The target was YALI0C03201p from Yarrowia.

Target sequence: MSAALREIRFHLCQNGSSSAPLRQFVKNQIGAFQKANPSTKVLVREANGVKPIVFARFDHGHESKIGLDVSSEKEVAERVKSLIEAK

Starting nanobody, numbered sequentially along the chain: EVQLLESGGGLVQPGGSLRLSCAASGRTSGIDDLAWFRQAPGKERELVSEIDDDGFTFYADSVKGRFTISRDNSKNTLYLQMNSLKPEDTAVYYCNAIVYLYNLDRKYWGQGTLVTVSS

In silico complex, binder last:
């Protein structure tokens, strides 16, 4: 099947409006994600002023990223799903 | 608990180089992520670079190509090689560590080391 997801890493600002949907996604959904994917390292880096973005690392060092400056938690979830389903 | 101590700051001319070090002690085996932040006078603290325990790296656009982050796990030490320094790089530089659980991050900060880039 697809290459295994080894790590997913989020950058988000604690206070900025552009990261608000991502903050909601992390609060509401990342726990279930980690429970379903116990072999995947999940990292959340909170830093003032960073753009909301997610990085994915797969088997053999393949890396991808996608921006998460979107209007809703649902759209964050859709982009995260799109990223992890890419090879 | 993790303790972090930065060193290597100083006064340097534009175009010069400095290497910052951050010595980690305590429960260092639990560190998931290490980072350099900086805070210029009158500005908010910003992320400069980070490195995770698998070797992933990130650089802010303003330092990409000039700064290199690295770690020596045998010495529990984080480094930042700063080349082609500019006056805009003048700031107090802070080391940060995360011991990360999904629902909680434990963040540890050093006291900072001052870098001044001035003619």
């Amino acid at each position: 099947m697809s290459a295994a997801l080894r790590e997913i890493r989020f950058h988000l600002c604690q206070n900025g409006s552009s990261s608000a949907p991502l903050r909601q996604f992390v609060k509401n959904q990342i726990g279930a994600f980690q429970k379903a994917n116990p072999s995947t390292k999940v990292l959340v880096r909170e830093a003032n002023g960073v753009k909301p973005i997610v990085f994915a690392r797969f088997d053999h060092g393949h890396e991808s990223k996608i921006g998460l400056d979107v209007s809703s938690e649902k759209e964050v979830a859709e982009r995260v799903k799109s990223l992890i389903e890419a090879k | 608990e993790v303790q972090l101590l930065e060193s290597g700051g100083g006064l340097v001319q534009p175009g010069g180089s400095l290497r910052l070090s951050c010595a980690a002690s305590g429960r260092t085996s639990g560190i998931d992520d290490l980072a350099w932040f900086r805070q210029a006078p009158g500005k908010e603290r910003e992320l400069v670079s980070e490195i995770d325990d698998d070797g992933f790296t990130f650089y802010a656009d303003s330092v990409k190509g000039r700064f290199t982050i690295s770690r020596d796990n045998s010495k529990n030490t984080l480094y930042l090689q700063m080349n082609s320094l500019k006056p805009e790089d003048t700031a107090v530089y802070y080391c940060n560590a995360i011991v990360y659980l999904y629902n909680l991050d434990r963040k540890y900060w050093g006291q900072g080391t001052l870098v001044t880039v001035s003619s």

All structures and binding outcomes here are computer predictions, not measurements.

The first mutant was A35G/D53A/D105T. Binder Ala35 had grazed target Arg45, Asp53 had formed a salt bridge with target Lys41, and Asp105 had no consistent partner. Honestly, the prediction looked like a big step backward from the starting sequence. No reliable complex emerged, so there were no new contacts to read and no way to single out an edit.

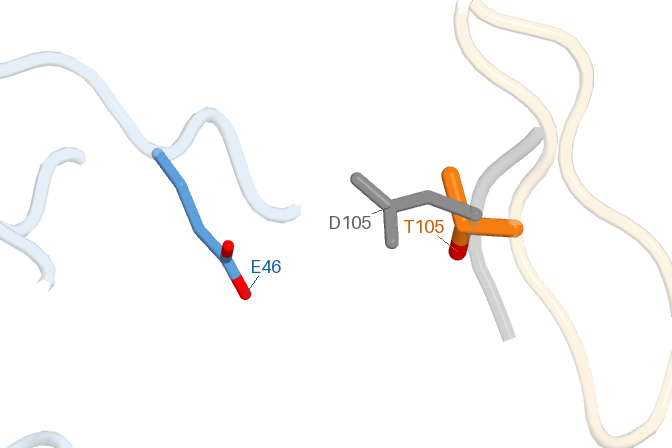
D105T near target Glu46, overlaid on the parent pose, with the old side chain gray, the new one orange and target residues blue. Throughout, dashed lines are the polar contacts of just the one model drawn; the discussion ignores those that don't recur across predictions.

D33N/D54E changed binder Asp33, which had paired with target Arg45, and Asp54, which had bridged target Lys41 and Arg57 while sitting near the like-charged Glu7. If tested, this mutant should come out ahead of the parent sequence, and it was carried forward. Asn33 hydrogen-bonded to Arg45, while the longer Glu54 kept the Arg57 bridge and escaped Glu7, perhaps easing repulsion. Binder Asp32 took over the Lys41 bridge from positions 53 and 54, though it now lay near Glu7 itself.

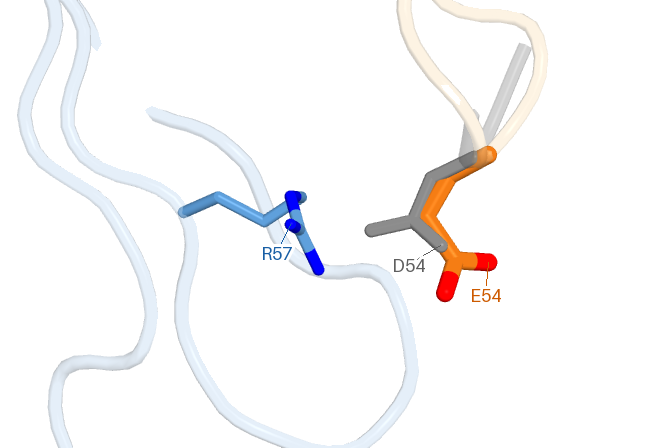
D54E beside target Arg57, with the earlier binder overlaid on the new pose.

Y100F/N103G altered the binder's CDR3. Tyr100 had hydrogen-bonded to target Gln34 and rested against Lys41, Val42 and Leu43, while the backbone of Asn103 had also bonded to Gln34. This sequence was predicted to bind far more loosely than the parent, with no dependable pose. Phenylalanine lacks the hydroxyl and glycine makes a loop floppier, so either could have weakened the hold on Gln34.

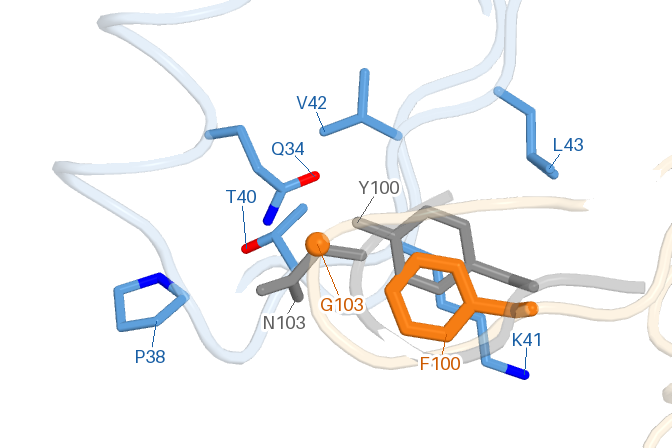
Y100F/N103G with target Gln34, Lys41, Val42 and Leu43.

In N33Q/D105I, binder Asn33 had hydrogen-bonded to target Arg45, and Asp105 had by now settled against target Leu43, bonding to the Val44 backbone. For predicted binding, the pair was severely detrimental, leaving no credible complex. An isoleucine side chain cannot hydrogen-bond to a strand, although the extra length of glutamine may also have mattered.

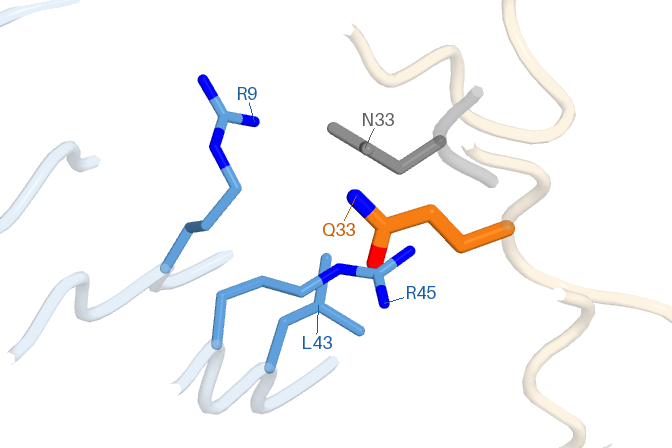
N33Q near target Arg9, Leu43 and Arg45.

D32Q/E50N neutralized two binder acids. Asp32 had paired with target Lys41, and Glu50 in CDR2 had bridged target Arg9 and Arg45 while hydrogen-bonding to His11. Carrying these edits, the binder was expected to bind much worse than the parent sequence. Its placement became uncertain, plausibly because amides cannot replace salt bridges on such a basic surface.

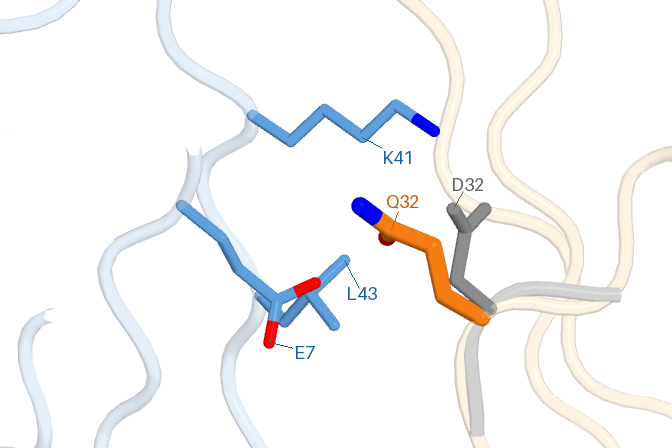
D32Q overlaid on the parent pose, near target Glu7, Lys41 and Leu43.

Next came N33D/F56S/I98F. Binder Asn33 had bonded to target Arg45, Phe56 had covered target Arg57, Gly61 and Glu63, and Ile98 had sat on target Leu43 and Arg45. Honestly, the modelled mutant looked like a major setback, with no trustworthy pose. A bulky ring at 98 might have crowded the target strand, but the edits were not separated.

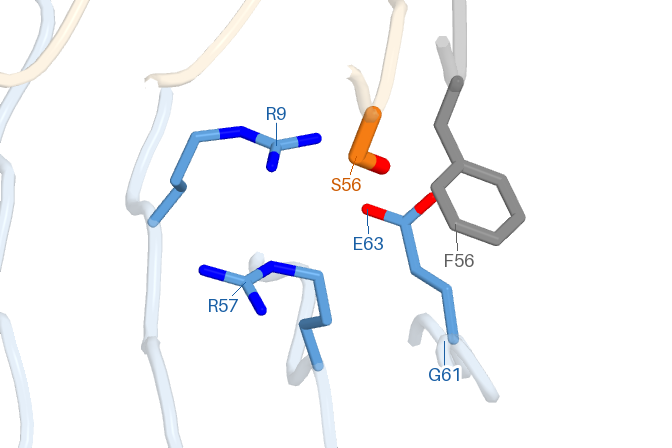
F56S with target Arg9, Arg57, Gly61 and Glu63.

E54F/F56S moved an aromatic ring within CDR2. Binder Glu54 had bridged target Arg57, and Phe56 had lain across target Arg57, Gly61 and Glu63. In a test, this mutant should finish ahead of the parent sequence, which it replaced. Phe54 took over the Arg57 and Gly61 surface, and Ser56 hydrogen-bonded to Glu63. The edits probably complemented each other, since a ring suits arginine's flat face and glycine's exposed backbone, while a hydroxyl suits a carboxylate.

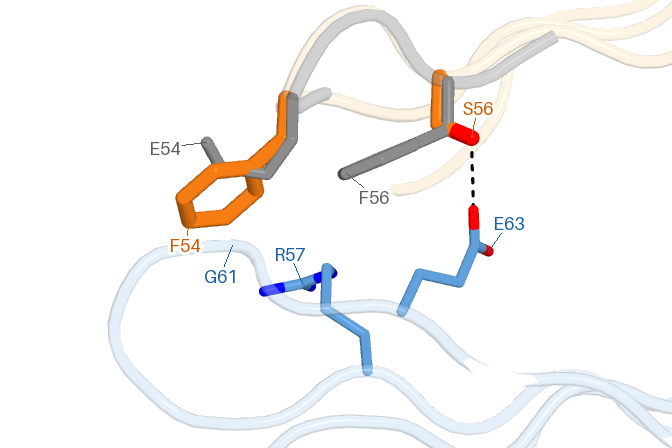
E54F/F56S with target Arg57, Gly61 and Glu63.

N33D/D105R changed binder Asn33, the partner of target Arg45, and Asp105, which had contacted target Leu43 and the Val44 backbone. The resulting sequence bound far more loosely than the parent in the prediction, and no convincing complex formed. Arginine cannot accept a backbone hydrogen bond as aspartate can, and it brought positive charge toward an already basic strand.

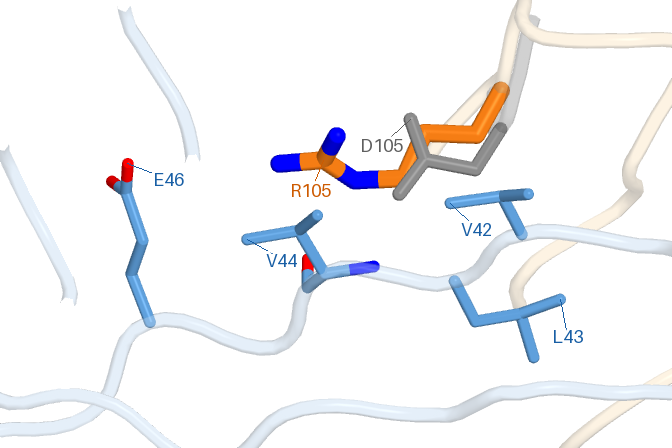
D105R overlaid on the parent pose, near target Val42, Leu43, Val44 and Glu46.

L34M/D105R combined the same replacement of Asp105 with an edit at binder Leu34, which had only brushed target Arg45. For computed binding, this was strongly detrimental, again without a reliable pose. The shared D105R was the natural suspect, though it was never tried alone.

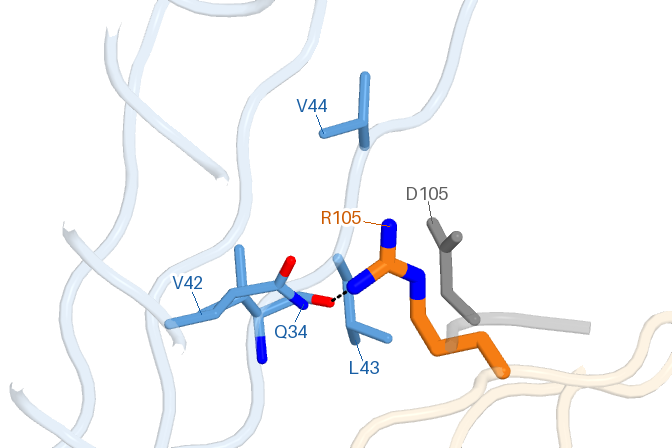
D105R with target Gln34, Val42, Leu43 and Val44.

D32T/Y100R replaced binder Asp32, salt-bridged to target Lys41, and Tyr100, which had spanned target Gln34 and Lys41 through Leu43. With these edits, the binder was predicted to bind much worse than the parent sequence and could not be placed with confidence. Removing an acid and adding a base beside Lys41 probably turned attraction into repulsion.

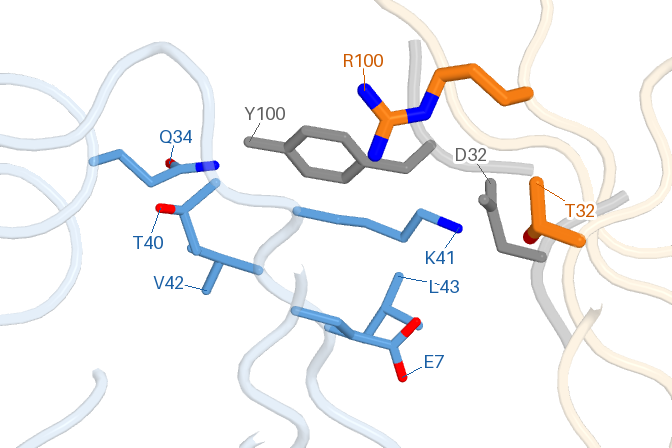
D32T/Y100R with target Glu7, Gln34, Lys41, Val42 and Leu43.

In N33D/D52T/L101E, binder Asn33 had bonded to target Arg45, Asp52 had bridged target Arg57 while lying near the acidic Glu7 and Glu63, and Leu101 had no regular contact. Honestly, the prediction looked like an improvement, and this became the parent sequence. Asp33 restored the Arg45 salt bridge, Thr52 leaned on target Arg9, and binder Asp53 regained Lys41. Glu101 still had no stable partner. Relief of repulsion at 52 may have helped, though no edit was isolated. With N33D and F56S both now accommodated, I98F looked the likelier problem in the earlier triple mutant.

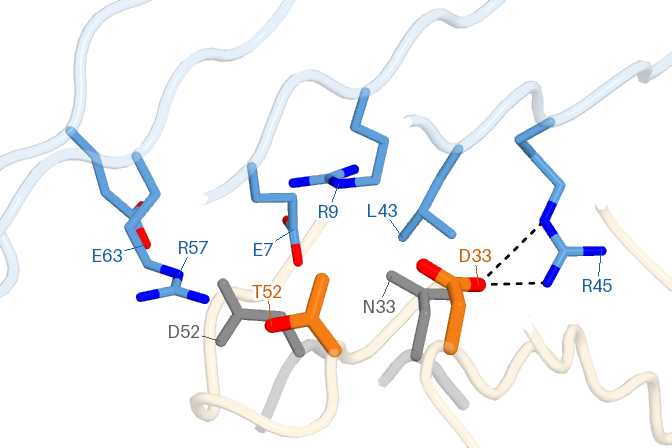
N33D/D52T with target Glu7, Arg9, Arg45, Arg57 and Glu63.

E50W/Y100V changed binder Glu50, which had engaged target Arg9, His11 and Arg45, and Tyr100, which had covered target Lys41 through Leu43 and reached Gln34. If tested, it should fall far behind the parent sequence. No credible pose remained, probably because tryptophan put uncharged bulk between two arginines and valine offered neither tyrosine's reach nor its hydrogen bond.

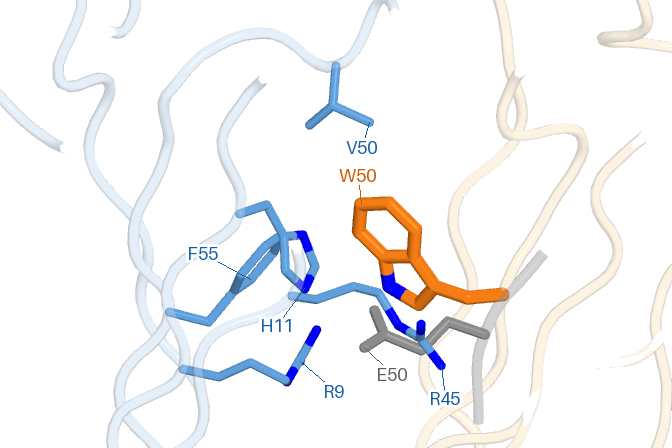
E50W with target Arg9, His11, Arg45, Val50 and Phe55.

D32N/D53H/Y100D edited the binder around target Lys41, which Asp32 and Asp53 had both bridged and Tyr100 had lain against. This sequence was predicted to bind more loosely than the parent. Asn32 still touched Lys41 without a salt bridge, His53 only skimmed target Glu7, and Asp100 hardly reached Lys41. Binder Asn103 also lost target Gln34. An acid at 100 apparently could not make up for the missing ring and bridges.

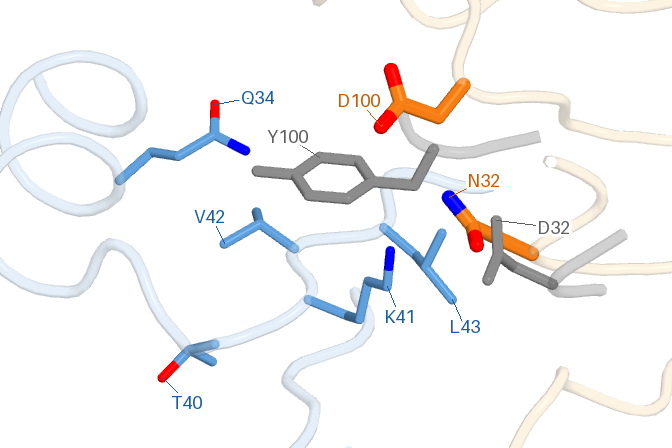
D32N/Y100D with target Gln34, Lys41, Val42 and Leu43.

F54E/Y100N removed two binder rings, Phe54 from target Arg57 and Gly61, and Tyr100 from the patch around target Gln34 and Val42. For modelled binding, the pair was detrimental relative to the parent. Glu54 touched Arg57 without a salt bridge, Asn100 bonded only to the Val42 backbone, and binder Asn103 lost its bond to Gln34. Reduced packing at both sites was the likely cost.

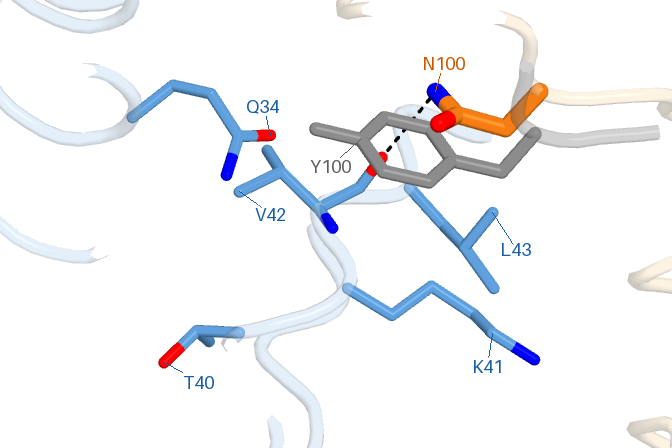
Y100N with target Gln34, Lys41, Val42 and Leu43.

In L34F/T52S/F54R, binder Leu34 had grazed target Arg45, Thr52 had rested on target Arg9, and Phe54 had covered target Arg57 and Gly61. Carrying these edits, the binder was expected to bind worse than the parent sequence. Phe34 added no real contact, Ser52 lost Arg9, and Arg54 gave up Gly61 while pressing a like charge against Arg57. Both the missing methyl at 52 and the repulsion at 54 may have contributed.

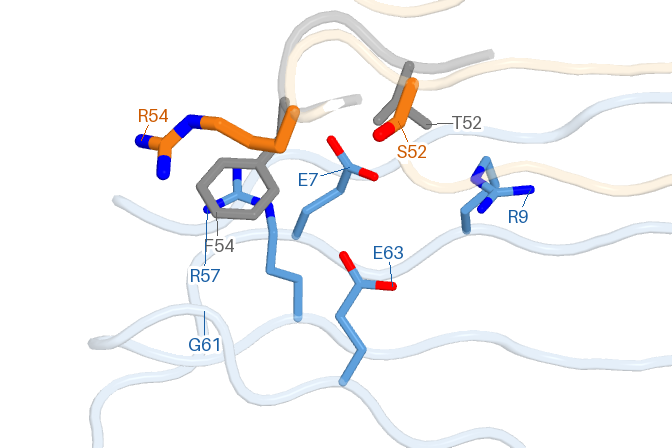
T52S/F54R with target Glu7, Arg9, Arg57, Gly61 and Glu63.

E50Q/F58H/N103Q changed binder Glu50, paired with target Arg9 and Arg45, Phe58, which had leaned on target His11, and Asn103, which had held target Gln34. Honestly, the prediction looked like a large step backward, with no dependable complex. Glutamine keeps glutamate's shape but not its charge, so the Glu50 bridges were a plausible loss, though the other edits could have shared the blame.

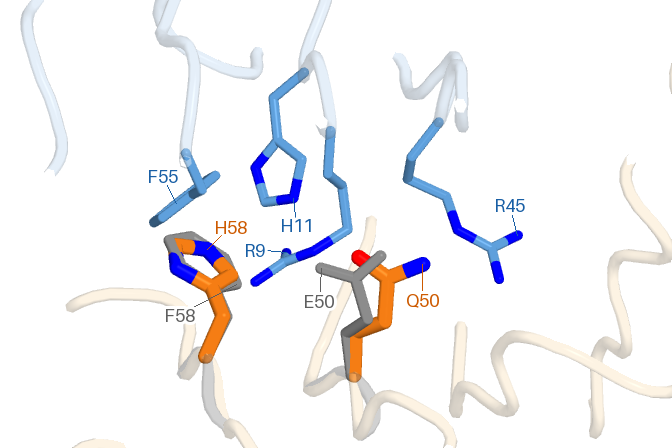
E50Q/F58H overlaid on the parent pose, with target Arg9, His11, Arg45 and Phe55.

The best design was the N33D/D52T/L101E mutant, which differed from the start by D52T/D54F/F56S/L101E. It was predicted to bind far better than the starting nanobody, with a confidently modelled interface.

Final sequence: EVQLLESGGGLVQPGGSLRLSCAASGRTSGIDDLAWFRQAPGKERELVSEITDFGSTFYADSVKGRFTISRDNSKNTLYLQMNSLKPEDTAVYYCNAIVYEYNLDRKYWGQGTLVTVSS

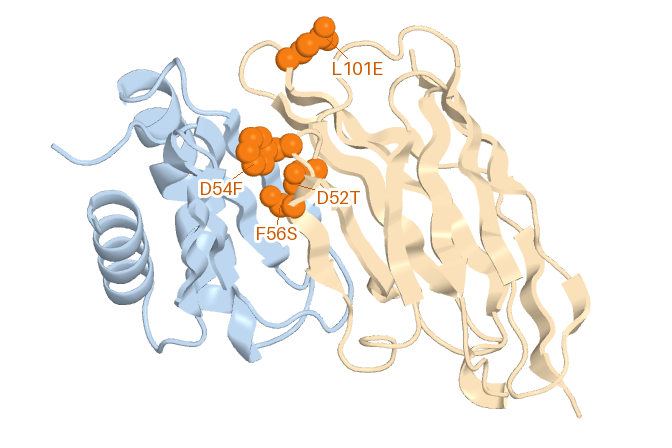
The final complex, with the target pale blue, the binder pale orange and side chains that differ from the start as orange spheres.

Overall, the predictions favored binder acids facing the target's basic strands: Glu50 for Arg9 and Arg45, Asp32 and Asp53 for Lys41, and Asp33 for Arg45, where asparagine also served. They favored binder rings at Tyr100, over target Lys41 through Leu43, and Phe54, over target Arg57 and Gly61. Small hydroxyl-bearing side chains suited binder positions 52 and 56, near target Glu7 and Glu63. Binder Phe58 on target His11, Ile98 on Arg45, Asn103 on Gln34 and Asp105 on the Val44 backbone were worth keeping.

The predictions disfavored every mutant that replaced binder Asp32, Glu50, Tyr100 or Asp105, and every one that added arginine facing this surface. Since all the edits came in combinations, these preferences remained inferences about individual positions.